Nanobody variants against a DUF424 domain-containing protein

The target was a DUF424 domain-containing protein from Candidatus Woesearchaeota.

Target sequence: MIVKTHISNDNKLILAICDNGLIGNKYEEGEKQLDLASSFYNGKKMEEEAVIELIEKAHIINAVGKDSVDCCLKAGVVDKNNIGRIKGIPYAYMVGF

Starting nanobody, numbered sequentially along the chain: EVQLVESGGGLVQPGGSLRLSCAASGVTYETLIVGWFRQAPGKGREFVATHFNIAGLGRTNYADSVKGRFTISRDNAGNSVYLQMNSLRAEDTAVYYCLFLSMVAPDSDELGEYWGQGTQVTVSS

Backbone model:
């Protein structure tokens, strides 16, 4: 998975998590758009175990792709009933404020 | 300098309605998340509503306690955020704060977390 860590000015951890094969691509479906070339996702490759450790510390998570969303489901931070889709690509988010 | 100013609070009877506004100034880069949070006396800050617009995907979330009664919206320019509050109850009494989470630079790993000063909502007979 490709993971970008963001830190707020109040030291809150925000994660952008994306599948390797999706990074850099753009998708459109009706009025929905998904731009995975955005700098928000321009992170580093991480193994699942490291990603789960970061997820447990994060206040905000935005995950795109099957592997990335499944990782969030394994970590128990997203609800399977709140997964969105664009072009069959799942995405999820968590806000822990 | 980023400034967020809430308005529209006040005293209202149970079952009434209010519309809160949050005007942002000084935000230069993309705003990824806007939201409303509230804090009742003696309690911690509670999530009310958020709207994500990250990489073109928009999604709105509400706390279970406000679903069907509250609606978050944003103007086309994205500098103002609103909270329409209908069917108000005594337990909605709180100071309401708006949140902007925005990029501070195109490639920075830092995000700007900005909060307003709050507006008081009191629901009482």
């Amino acid at each position: 998975m490709i993971v970008k860590t963001h830190i707020s000015n109040d030291n809150k951890l925000i994660l952008a998590i994306c599948d390797n094969g999706l990074i850099g691509n753009k998708y459109e479906e009706g009025e929905k758009q998904l731009d995975l070339a955005s700098s928000f996702y321009n992170g580093k490759k991480m193994e699942e175990e490291a990603v789960i450790e970061l997820i447990e510390k994060a206040h905000i998570i935005n995950a795109v792709g099957k592997d990335s969303v499944d990782c969030c489901l394994k970590a128990g931070v997203v609800d399977k009933n709140n997964i969105g889709r664009i072009k069959g690509i799942p995405y999820a988010y968590m806000v822990g404020f | 300098e980023v400034q967020l100013v809430e308005s529209g609070g006040g005293l209202v009877q149970p079952g009434g309605s209010l519309r809160l506004s949050c005007a942002a100034s000084g935000v230069t880069y993309e705003t990824l998340i806007v939201g409303w949070f509230r804090q009742a006396p003696g309690k911690g800050r509670e999530f009310v509503a958020t709207h994500f617009n990250i990489a073109g995907l928009g999604r709105t979330n509400y706390a279970d306690s406000v679903k069907g009664r509250f609606t978050i919206s944003r103007d086309n320019a994205g500098n103002s955020v609103y909270l329409q509050m209908n069917s108000l109850r005594a337990e909605d009494t709180a100071v309401y704060y708006c949140l902007f989470l925005s990029m501070v630079a195109p490639d920075s790993d830092e995000l700007g977390e900005y909060w307003g000063q709050g507006t008081q909502v009191t629901v009482s007979s």

All structures and binding outcomes here were computed, not measured.

The first variant carried I54Y in CDR2, where the isoleucine had rested against target F40 and N62. Under I54Y, predicted binding was worse than for the starting design. The tyrosine kept F40, lost N62 and hydrogen-bonded to target S38 and S39. Those bonds may not have repaid the cost of fitting a large ring here.

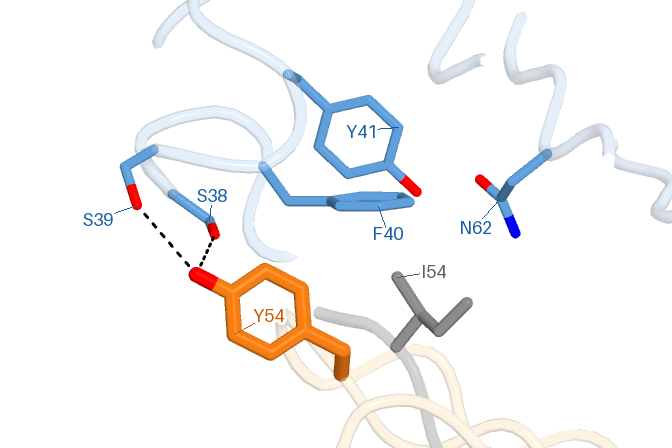
I54Y near target S38, S39, F40, Y41 and N62, with the old side chain gray, the new one orange and target residues blue. Dashes in these pictures mark polar contacts in a single prediction; the text counts only contacts that most of the models share.

G56D replaced a CDR2 glycine that only grazed target Q33. Predicted affinity following G56D turned out lower. The complex could not be modelled with confidence, so there were no contacts to interpret, though a negative charge near target D35 was a plausible cause.

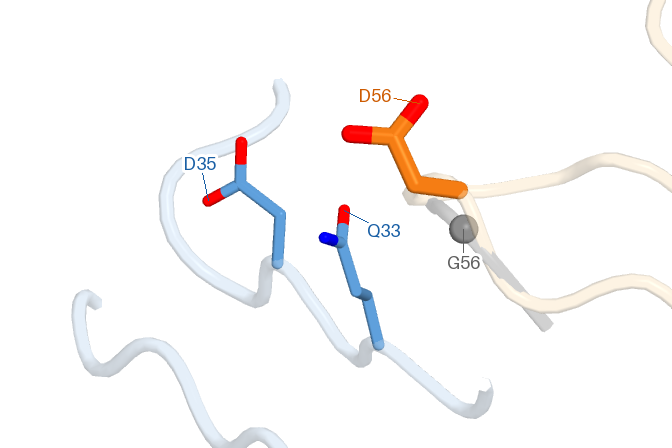
G56D with target Q33 and D35.

In CDR1, L32N altered a leucine that lay against target F40. This mutation weakened predicted binding. Again no reliable pose emerged, but a polar amide would probably cover a phenyl ring less well than leucine did.

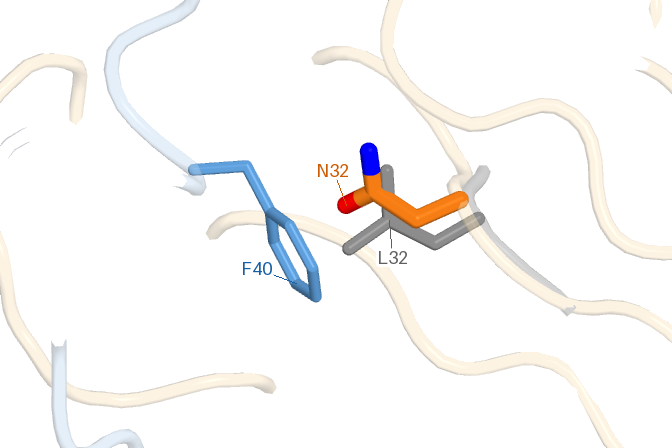
L32N beside target F40.

G56N returned to the CDR2 glycine at the edge of target Q33. This variant's predicted binding was stronger than that of the starting design, and it became the best design so far. The asparagine lightly touched target Q33 and D35. Binder F52 gained target I60 and N62, and framework F37 gained V95, while a few other contacts lapsed. Asparagine tolerates glycine-like backbone shapes without aspartate's charge, so it may have settled the loop beside D35.

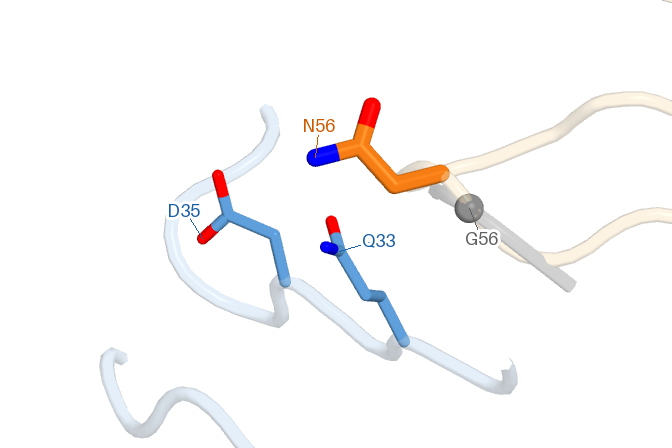
G56N with target Q33 and D35.

With N56 in place, F52Y added a hydroxyl to the CDR2 ring that contacted target I60, N62, Y93 and V95. Under F52Y, predicted binding was far worse. The tyrosine kept Y93 and V95 but lost I60 and N62, and binder F37 came off V95. The site probably lacked room for the longer ring and a partner for its hydroxyl.

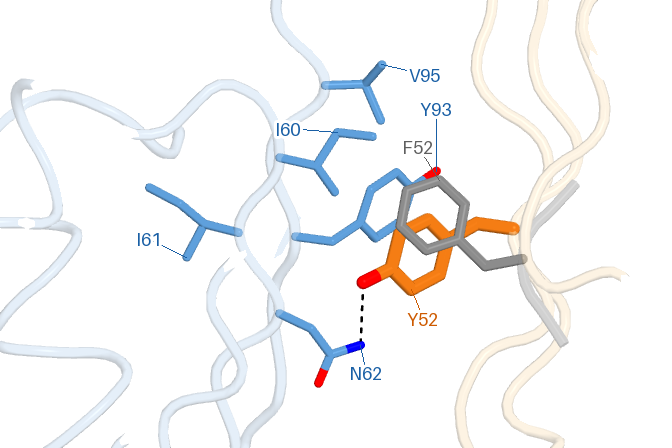
F52Y among target I60, I61, N62, Y93 and V95.

L111A shortened a CDR3 leucine that sat against target H6 and I14 while its backbone hydrogen-bonded to those of I7 and N9. Computed affinity following L111A came out much lower. The backbone bonds survived, but the side-chain contacts with H6 and I14 vanished, suggesting that backbone pairing needed the support of nonpolar packing.

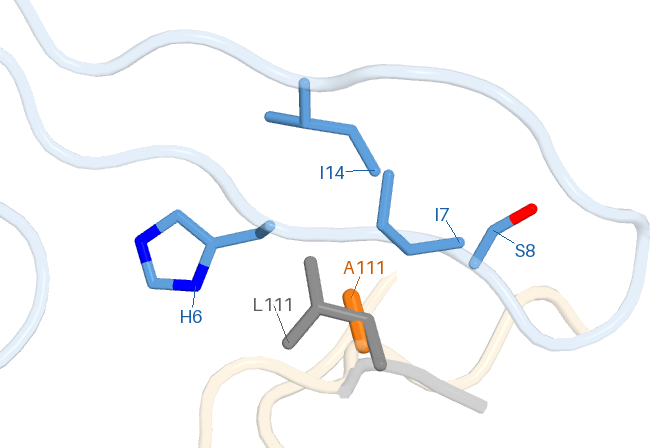
L111A with target H6, I7, S8 and I14.

L111F put an aromatic ring in place of the same leucine against target H6 and I14. The mutation greatly weakened predicted binding. The phenylalanine kept the leucine's contacts and also reached target F40, but binder F52 lost V95, A55 lost Y41 and E113 lost its hydrogen bond to S8. The ring may have nudged the rest of the nanobody out of position.

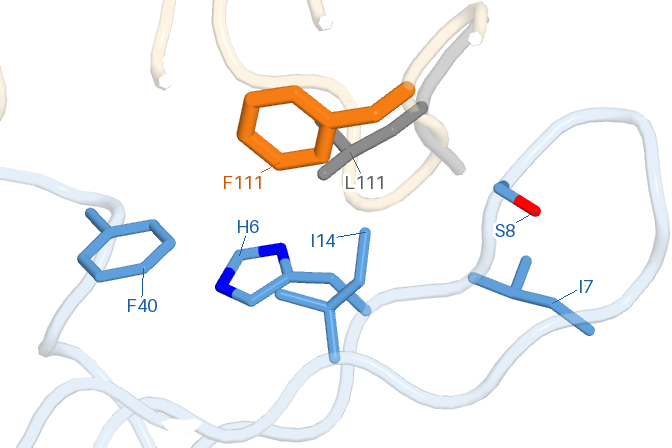
L111F with target H6, I7, S8, I14 and F40.

L111W placed the largest side chain at this contact with target H6 and I14. The variant's predicted binding was far weaker than that of the best design so far. The tryptophan held those contacts, hydrogen-bonded to H6 and reached F40, yet binder F37 and F52 both left V95, and A55 left Y41. Here too, local bulk seemed to cost packing elsewhere.

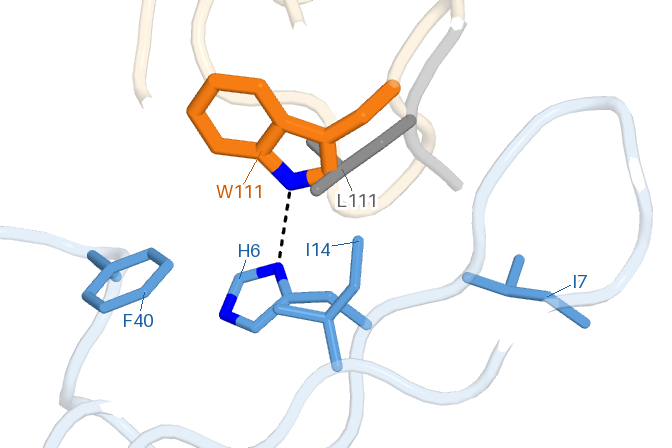
L111W with target H6, I7, I14 and F40.

In CDR2, L57H changed a leucine that contacted target Q33, L34 and Y91 and made a backbone hydrogen bond with Q33. Under L57H, modelled binding was much worse. The histidine found no stable contact, and the nearby backbone bond between binder A55 and target D35 disappeared. A polar ring probably could not anchor the loop against L34 and Y91 as leucine had.

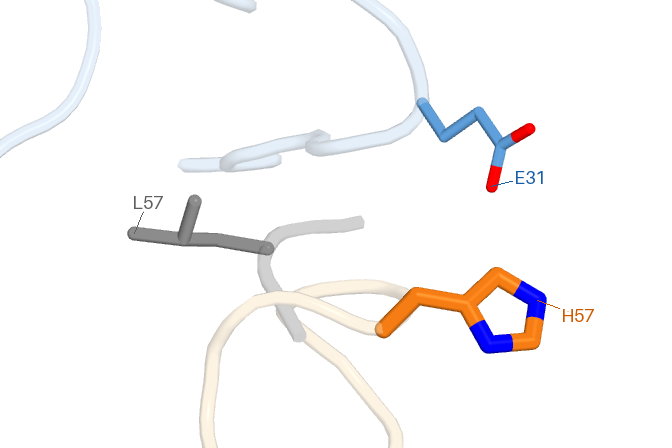
L57H near target E31, with the old binder overlaid on the new pose.

I54V trimmed the CDR2 isoleucine, which by then leaned only on target F40. Predicted affinity following I54V turned out lower. The valine touched F40, Y41 and N62, while binder F37 lost V95. These contacts did not clearly explain the drop, but with I54Y the result suggested that isoleucine's size suited the site.

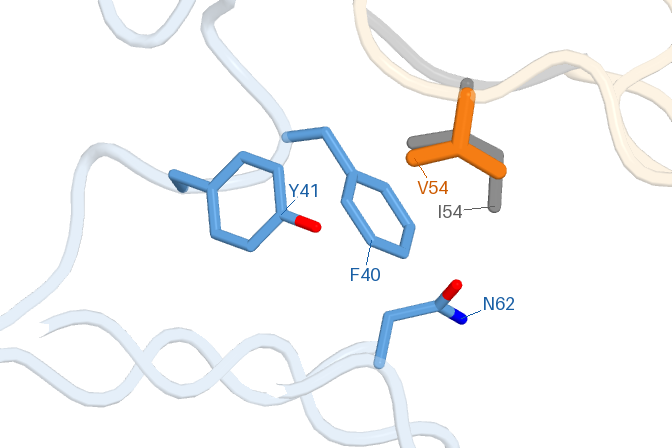
I54V with target F40, Y41 and N62.

D107N neutralized a CDR3 aspartate that formed a salt bridge with target K4. This mutation left predicted binding about as it was and was not carried forward. The asparagine merely brushed K4 and S39, so the salt bridge appeared to contribute little, as is common for charge pairs exposed to water.

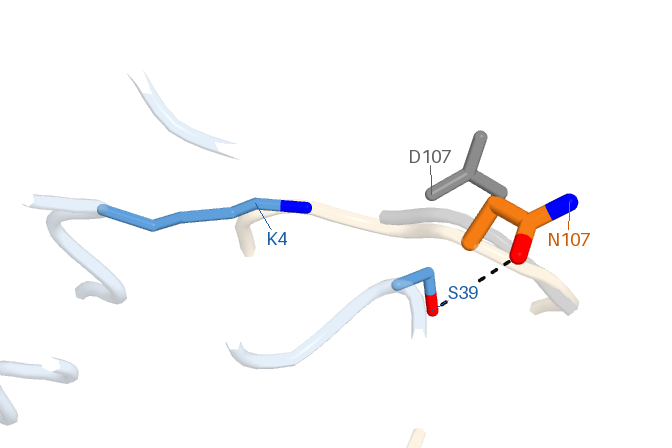
D107N with target K4 and S39.

L57W enlarged the CDR2 leucine lying against target Q33, L34 and Y91. Predicted binding for this variant was far weaker than for the best design so far. Its placement on the target was too uncertain to read contacts from. Together with L57H, it suggested that hydrophobicity alone was insufficient and that leucine's compact shape mattered.

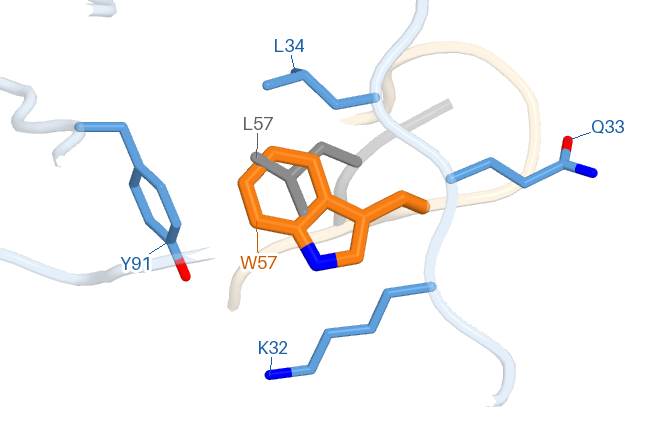
L57W with target K32, Q33, L34 and Y91.

L111V tried a shorter, branched side chain at the CDR3 contact with target H6 and I14. Under L111V, predicted binding was far worse. The valine kept H6 and the backbone bonds but fell short of I14, and binder F37 lost V95. Leucine apparently had the length to reach I14 without the bulk of a ring.

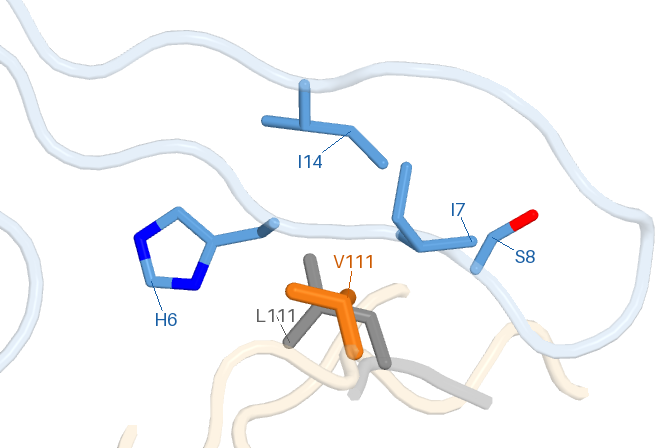
L111V with target H6, I7, S8 and I14.

F52Q exchanged the CDR2 phenylalanine among target I60, N62, Y93 and V95 for a flexible amide. Predicted affinity following F52Q turned out higher, making this the best design so far. The glutamine gave up the ring's packing but hydrogen-bonded to target N62, and framework F47 came against V95. Unlike tyrosine, glutamine could probably offer N62 a polar partner without crowding the site.

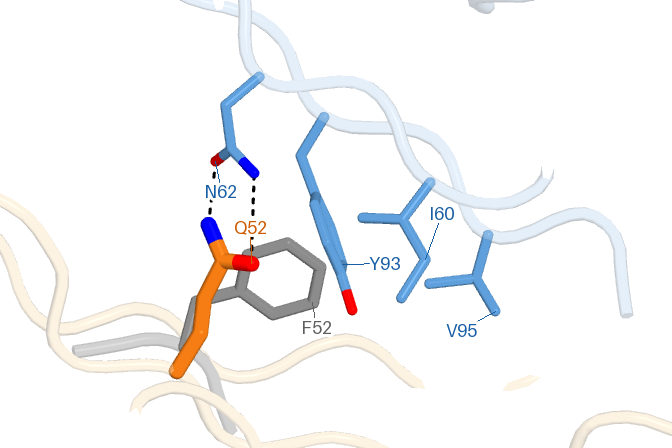
F52Q with target I60, N62, Y93 and V95.

L111F was then tried in the design carrying N56 and Q52, again replacing the leucine against target H6 and I14. It weakened predicted binding, though by less than before. The ring once more added target F40 to the leucine's contacts; binder E113 regained a contact with F97, but F47 lost V95. The poor fit of a ring therefore seemed not to depend on having phenylalanine at binder position 52.

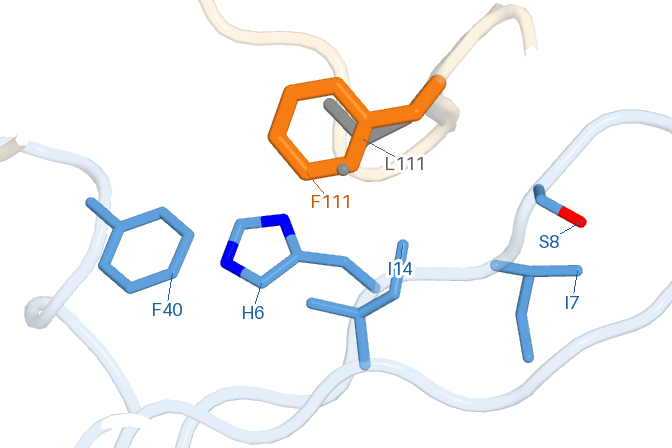
L111F with target H6, I7, S8, I14 and F40.

E113L replaced a CDR3 glutamate that touched target S8 and K12, hydrogen-bonded to S8, formed a salt bridge with K12 and sat close to the negative D10. The variant's predicted binding was stronger than that of the best design so far, and the mutation was kept. The leucine lay against S8, K12 and F97 and retained the backbone hydrogen bond to N9. Added nonpolar contact and relief of the repulsion from D10 likely outweighed the lost polar bonds.

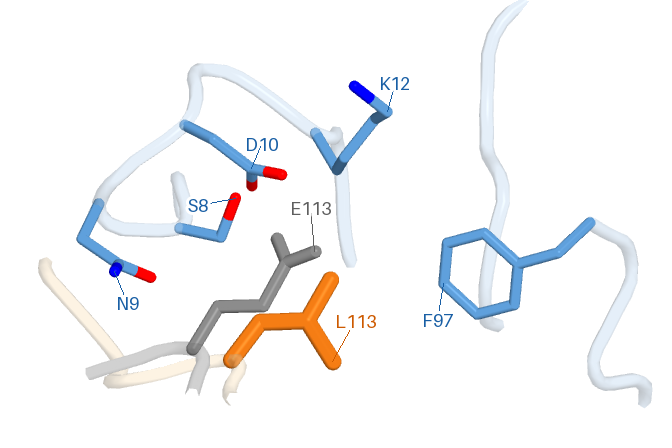
E113L with target S8, N9, D10, K12 and F97.

The best design overall combined G56N, F52Q and E113L. It was predicted to bind far better than the starting nanobody, with a confidently modelled interface.

Final sequence: EVQLVESGGGLVQPGGSLRLSCAASGVTYETLIVGWFRQAPGKGREFVATHQNIANLGRTNYADSVKGRFTISRDNAGNSVYLQMNSLRAEDTAVYYCLFLSMVAPDSDELGLYWGQGTQVTVSS

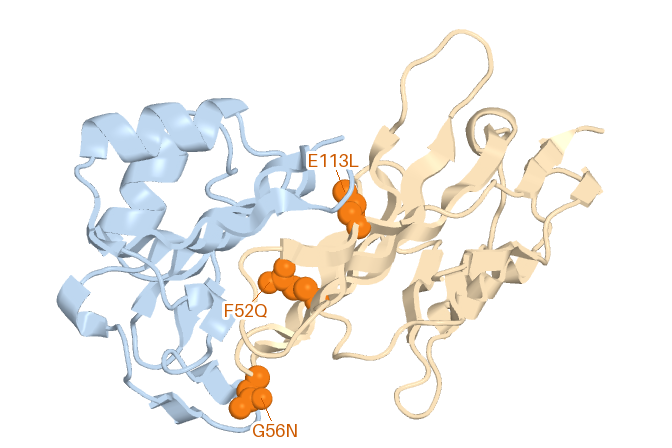
The final complex, with the target pale blue, the binder pale orange and the side chains that differ from the start as orange spheres.

The predictions favored a binder that paired its backbone with two stretches of the target: A55 and L57 in CDR2 with D35 and Q33, and D109 and L111 in CDR3 with I7 and N9. Each pairing came with a closely fitting leucine, binder L57 against target L34 and Y91, and binder L111 against target H6 and I14. Target F40 was best served by the aliphatic L32 and I54. Target F97 was surrounded by binder F37, L99, L113 and W115, of which only position 113 was varied, favoring leucine over glutamate.

Among polar residues, the predictions favored neutral amides, with glutamine at binder position 52 to bond with target N62 and asparagine at 56 beside target Q33 and D35. The charge at 107 appeared dispensable. They argued against acidic side chains near target D10 or D35, a polar residue at binder position 32, tyrosine at 52, rings at 54, 57 or 111, and shorter side chains at 54 or 111, even when such changes added contacts.